User: What surface does this minibinder cover on its target, a MoaD/ThiS family protein from an uncultured archaeon?

Target: MERNGTRETGRPGRPDIRLDGRKTAVVGRPGSVRELLALLKISPQEALVRVDGKIRPDGFGLAGAKKVEIIRVVFGG

Starting binder, 90 residues: SKVENAIAEVRNLFKKRKFKKVVILSANAETAEKIVEKLKKLGIKYELIRVPESEFFEEAKKAVRKYFKQNSIVILVDEDGEITVNAPPQ

The predicted pose of the binder on its target:
Amino acid sequence: MERNGTRETGRPGRPDIRLDGRKTAVVGRPGSVRELLALLKISPQEALVRVDGKIRPDGFGLAGAKKVEIIRVVFGG
Amino acid sequence: SKVENAIAEVRNLFKKRKFKKVVILSANAETAEKIVEKLKKLGIKYELIRVPESEFFEEAKKAVRKYFKQNSIVILVDEDGEITVNAPPQ
């Protein structure tokens, strides 16, 4: 029996998530930038987040996002 | 409006903390001018940095890194006039 290559019509795929340029695996499907950052244990004040090419605030929803880039902007003291 | 919401956010931050200034990094002249007018009326010290759209993200990273070290709020205004308000961690 062939494995079915499922077309995910109507169901969004997981976004490509990058932390400081490195691909990062995240458990679950966070619904917002804030939830994503919480899963990665990053404070919203410590990072800029670019969703599909645009900087978004921490309340921004991630439904349908294709690429999420997290850039830490606070480096250890 | 987006500008009014951003200014309210800045005012709430100043209620809770002290900051050196507000830095506006902008790729949208019209939106930036509106923000500046509001900050002037409120007597809030500010610095405006205008950048082209093509440089916006790289300059935004630099500005947040630089001005957080100076205990300053950074307002980012992209080419579409979308505004994000960023304050350094406590």

Reply: It covers a hydrophobic patch formed by target L48, I55, I71, V73 and V74, bordered by the basic R50, K54 and R56. The binder meets it mainly with helix 3, strands 3 and 4, and the acidic loop between those strands. All structures and binding changes here come from computed predictions of each mutant's interface, not from measurement. Each mutant is compared with the reference, the best design so far.

User: Does F57E with A87R cost us any predicted binding?

Reply: Yes, a large loss is predicted. Binder F57, on helix 3, rests against target R50, I55 and I71, while loop residue A87 only grazes target Q45. The mutant has no reliable placement. Burying a carboxylate between isoleucines is a plausible cause, though the two replacements aren't separated.

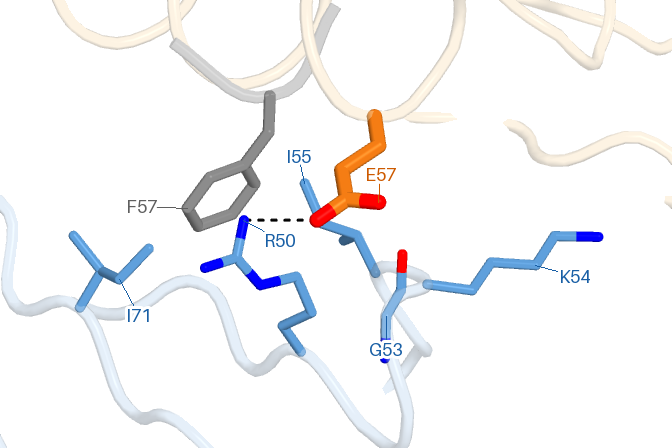
F57E beside target R50, I55 and I71, with the old side chain gray, the new one orange and target residues blue. Each close-up shows one of several predicted models, with close polar atoms joined by dashes; the text follows the consensus of the predictions, so the two can differ.

User: Is F56W with D80V expected to gain affinity?

Reply: No, predicted affinity falls sharply, with no dependable pose. Binder F56 on helix 3 brushes target I55, and loop residue D80 forms a salt bridge with target K54. The bulkier ring, the lost charge or both could be responsible.

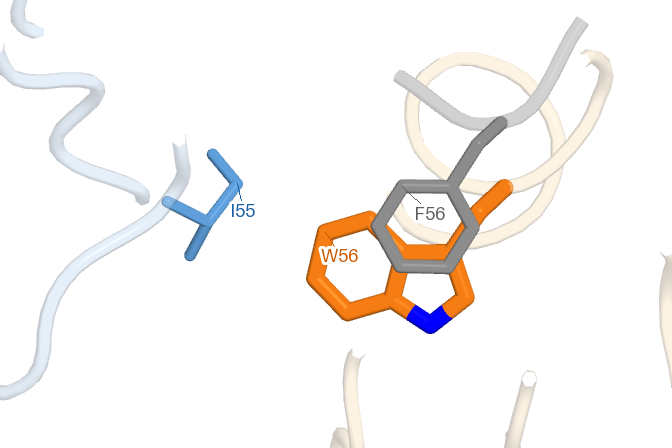
F56W beside target I55.

User: Before I order K61R, does it hurt modelled binding?

Reply: Yes, modelled binding suffers badly. Binder K61, on helix 3, lies against target I71, and the arginine mutant cannot be placed with confidence. The charge is unchanged, so the broad guanidinium group may fit this hydrophobic spot poorly.

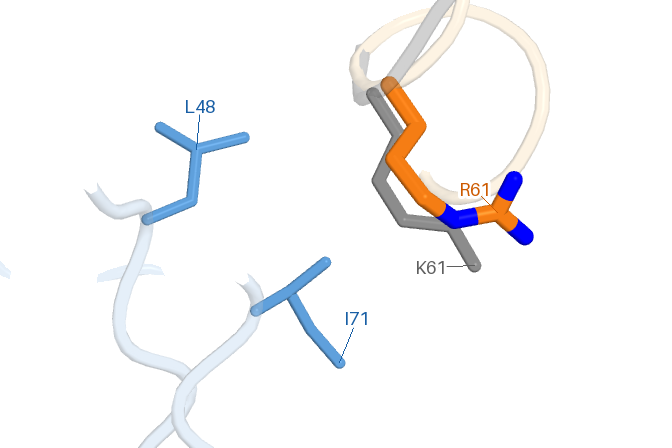
K61R laid onto the earlier design's pose, near target L48 and I71.

User: Is there a predicted cost to E82A?

Reply: Yes, predicted binding drops. Binder E82, on strand 4, makes only marginal contact with target R56, yet the mutant's pose is uncertain. So faint a contact doesn't explain the loss, though longer-range attraction to the basic border might.

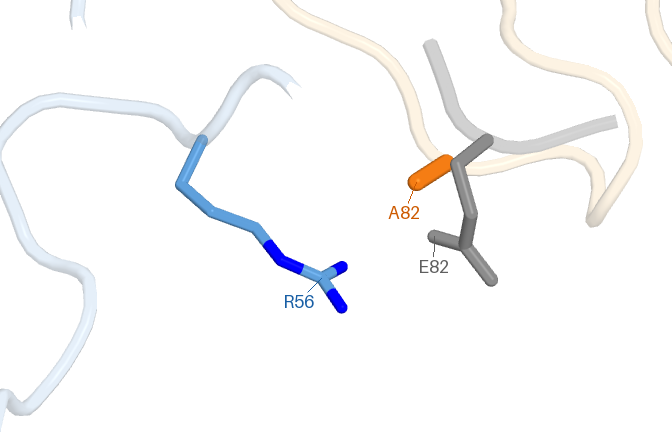
E82A beside target R56.

User: Do E33K and N86K together raise computed affinity?

Reply: Yes, computed affinity improves, and this mutant becomes the reference. On strand 4, binder N86 hardly reaches target L48, whereas K86 lies along it and hydrogen-bonds to the backbone of target P44 and A47. Lysine suits such a site, offering a carbon stem for packing and an amine for backbone carbonyls. Binder T84 also shifts from target R56 and P57 to I55. Position 33, on helix 2, has no lasting contact either way, so N86K is the likelier contributor, although it isn't tested alone.

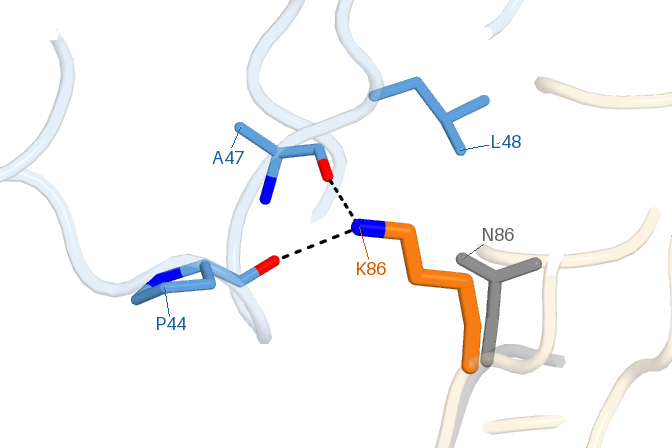
N86K beside target P44, A47 and L48.

User: If I order R65M with D78K, should I expect binding to suffer?

Reply: Yes, it is predicted to suffer severely, and no clear pose emerges. Binder R65, on helix 3, hydrogen-bonds to the backbone of target R72 and touches V73, while D78, on the binder's strand 3, pairs with target K54. Methionine's side chain cannot donate that hydrogen bond, and lysine would face a like charge, so either could do harm.

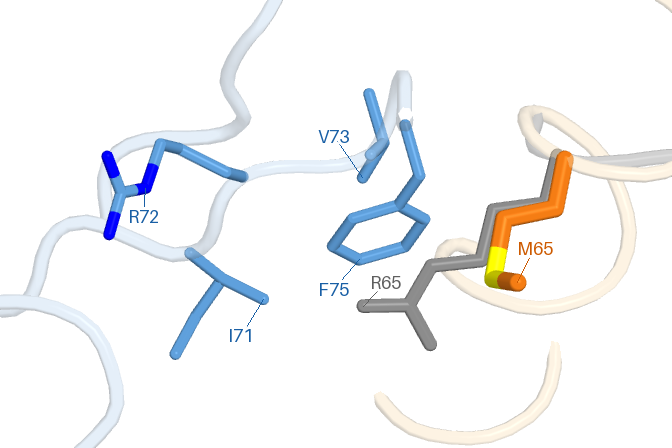
R65M laid onto the earlier design's pose, near target R72, V73 and F75.

User: Do K61L and L76M cost anything in modelled binding?

Reply: No, modelled binding holds about level, and the reference stays. Binder L61 keeps the contact with target I71 and adds L48, and binder F68 picks up target V73. On strand 3, binder L76 touches target L48 and I55, but M76 retains only L48. The gains and the loss may cancel.

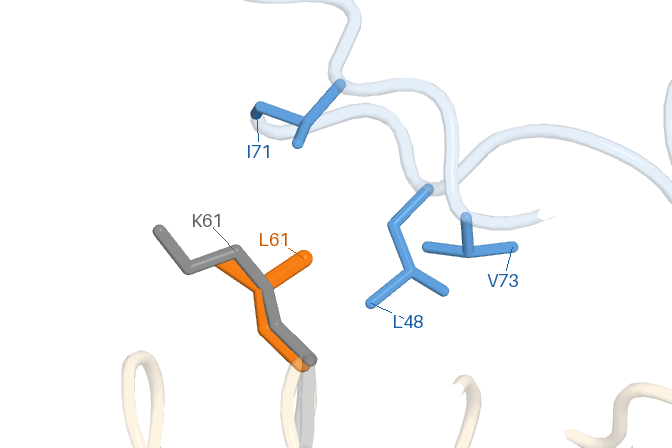
K61L beside target L48, I71 and V73.

User: Is D78E a predicted gain-of-affinity replacement?

Reply: Yes, predicted affinity improves, and D78E joins the reference. The aspartate's salt bridge with target K54 gives way to packing against K54 and I55 and a hydrogen bond to the I55 backbone. The extra methylene probably supplies the reach. Binder E53 now pairs with target K54 and binder F56 settles against target I55, while binder D80 keeps only packing with K54 and T84 leaves I55.

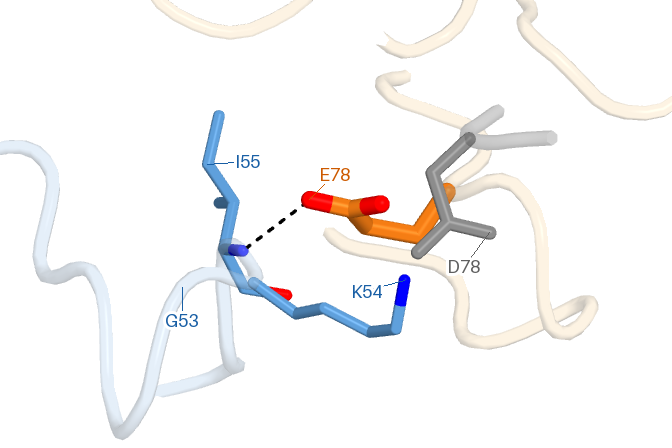
D78E beside target G53, K54 and I55.

User: Before E82N goes on the order sheet, is it predicted to hurt?

Reply: Yes, predicted binding is far weaker. In the current reference, binder E82 rests on target P57, whereas N82 just skims target I55. The binder's E79 and D80 lose salt bridges to target K54 and R56 respectively, and its L76 leaves target I55. New contacts, including binder D80 pairing with target K54, don't compensate. This acid may help position the neighbouring loop.

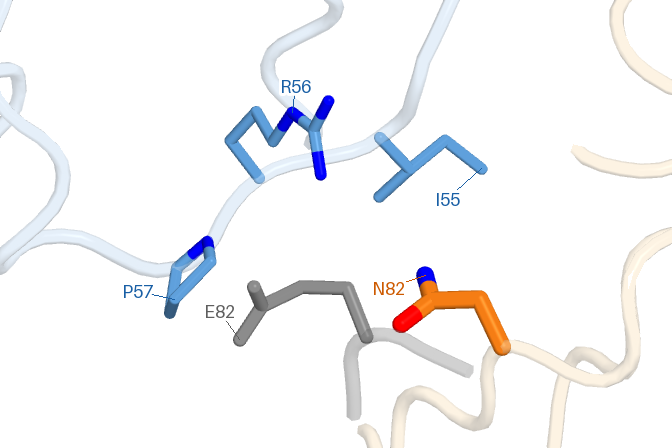
E82N beside target I55, R56 and P57.

User: Would F57Q with K86V cost us computed binding?

Reply: Yes, the computed loss is large, and the docking is unresolved. Glutamine puts a polar amide where binder F57 meets target R50, I55 and I71. Valine cannot reproduce binder K86's hydrogen bonds to target P44 and A47. Both are plausible causes.

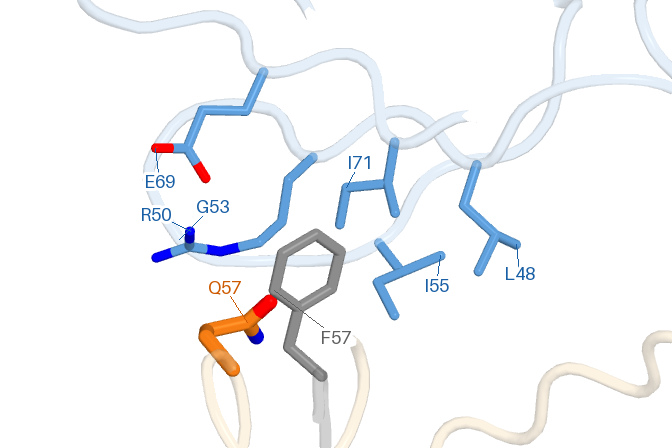
F57Q beside target R50, I55 and I71.

User: Does E78D with K86Q improve expected affinity?

Reply: No, expected affinity drops steeply, with no trustworthy pose. Both replacements shorten side chains that reach the target backbone, binder E78 at target I55 and binder K86 at target P44 and A47. Aspartate is already the less favored acid at 78, and glutamine's share of the loss is unknown.

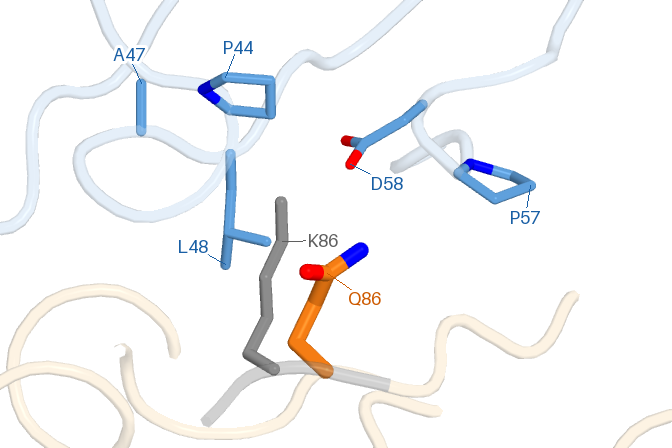
K86Q beside target P44, A47 and L48.

User: Would ordering R65Q with E78D mean weaker predicted binding?

Reply: Yes, it is predicted to be much weaker. Binder Q65 still touches target V73 but lacks arginine's bond to the R72 backbone. Binder D78 returns to a salt bridge with target K54, giving up the I55 backbone, and binder E53 and F56 lose their contacts. Charge pairing seems a poor substitute for these backbone bonds.

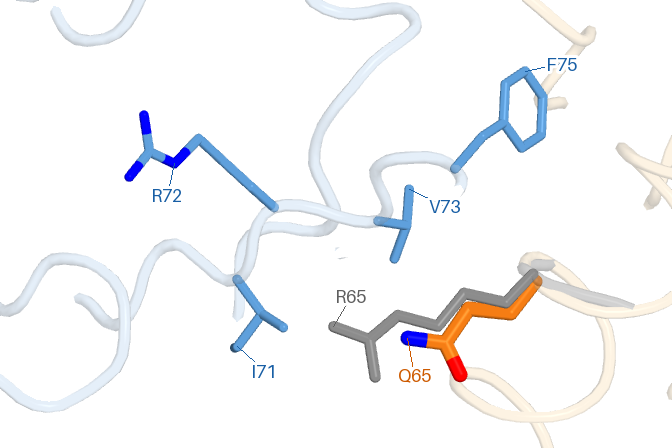
R65Q beside target R72, V73 and F75.

User: Do F57V and K61I cost us anything in predicted binding?

Reply: No, the pair gains predicted binding, and both enter the reference. Binder V57 keeps target R50 and I55 but gives up I71, which binder I61 touches just as the lysine does. Binder K86 adds a salt bridge with target D58. Two compact hydrophobic side chains may seat helix 3 better, though neither can take the credit alone.

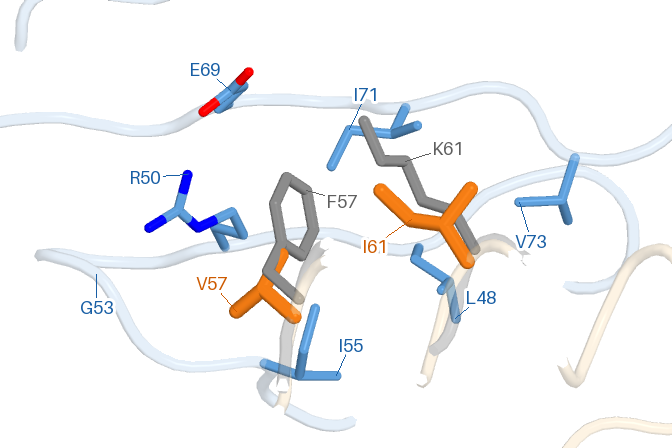
F57V and K61I beside target R50, I55 and I71.

User: Is R65E with E78I a modelled gain in affinity?

Reply: No, modelled affinity is greatly reduced. Binder position 65 moves its backbone hydrogen bond from target R72 to V74, and binder I78 touches only target K54, losing I55. Binder F68 and P89 also leave target V74, and binder L76 leaves target L48. Changing both polar anchors apparently disturbs the hydrophobic packing too.

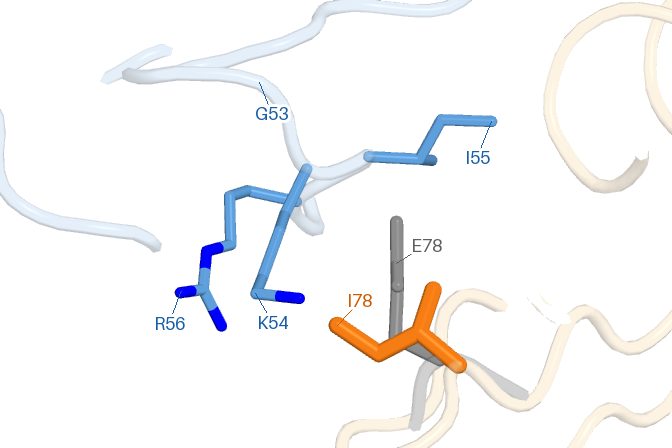
E78I beside target K54, I55 and R56.

User: Before I order E78Q, is it expected to hurt binding?

Reply: Yes, binding is expected to weaken. Binder Q78 preserves the packing with target K54 and I55 and the backbone hydrogen bond. Elsewhere, binder T84 leaves target P57 and binder E82 pairs with target R56. With the contacts at 78 intact, the negative charge itself probably matters beside target K54.

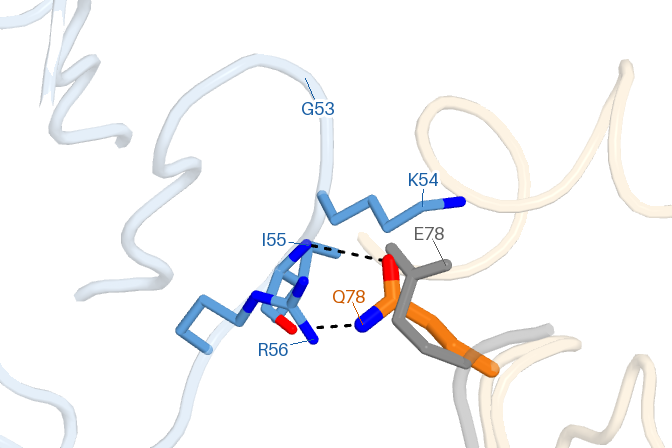
E78Q beside target K54, I55 and R56.

User: Is any computed binding lost with I61F and E78G?

Reply: Yes, the computed loss is large. Binder F61 extends from target I71 to L48 and V73, but G78 has no side chain to hold target K54 and I55, and binder E53 loses its salt bridge. The missing glutamate may outweigh the added packing, though the ring's own effect isn't isolated.

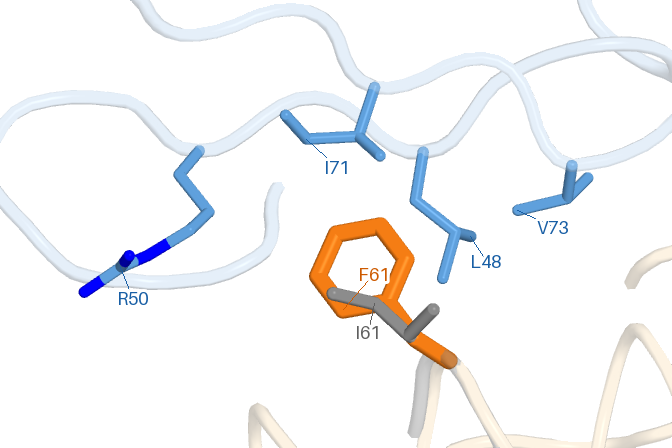
I61F beside target L48, I71 and V73.

User: Do D80N and P89K increase predicted affinity?

Reply: No, predicted affinity falls a long way, and the binder has no convincing placement. In the reference, binder D80 forms a salt bridge with target R56, and P89, in the binder's terminal loop, leans on target V74. Neutralizing the acid or putting a flexible, charged residue beside that valine could each contribute.

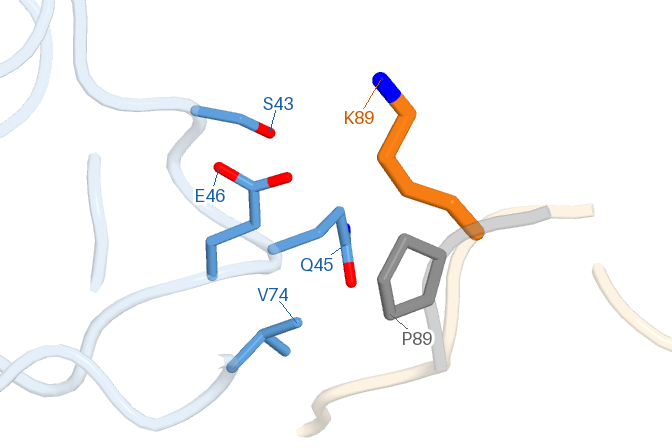
P89K beside target Q45, E46 and V74.

User: Which design comes out best, and what does this target want?

Reply: The best carries E33K, F57V, K61I, D78E and N86K. It is predicted to bind far better than the start, with a confidently modelled interface.

Final binder: SKVENAIAEVRNLFKKRKFKKVVILSANAETAKKIVEKLKKLGIKYELIRVPESEFVEEAIKAVRKYFKQNSIVILVEEDGEITVKAPPQ

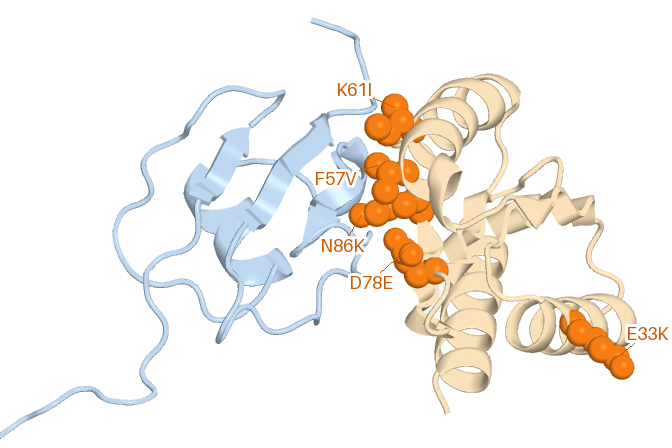
The whole final complex, with the target pale blue, the binder pale orange and side chains that differ from the start as orange spheres.

The predictions favor a hydrophobic centre, with binder F56, V57, I61, V64, F68 and L76 covering target L48, I55, I71, V73 and V74. Around it, they favor long, charged side chains that reach the target's backbone: binder R65 to target R72, E78 to target I55, and K86 to target P44 and A47. They also favor keeping binder acids E53, E79, D80 and E82 along the target's edge from K54 to P57.

Single replacements argue against arginine at binder position 61, aspartate or glutamine at 78, and alanine or asparagine at 82. Paired replacements suggest, less firmly, avoiding polar residues at 57, shorter side chains at 65 or 86, and loss of the charge at 80.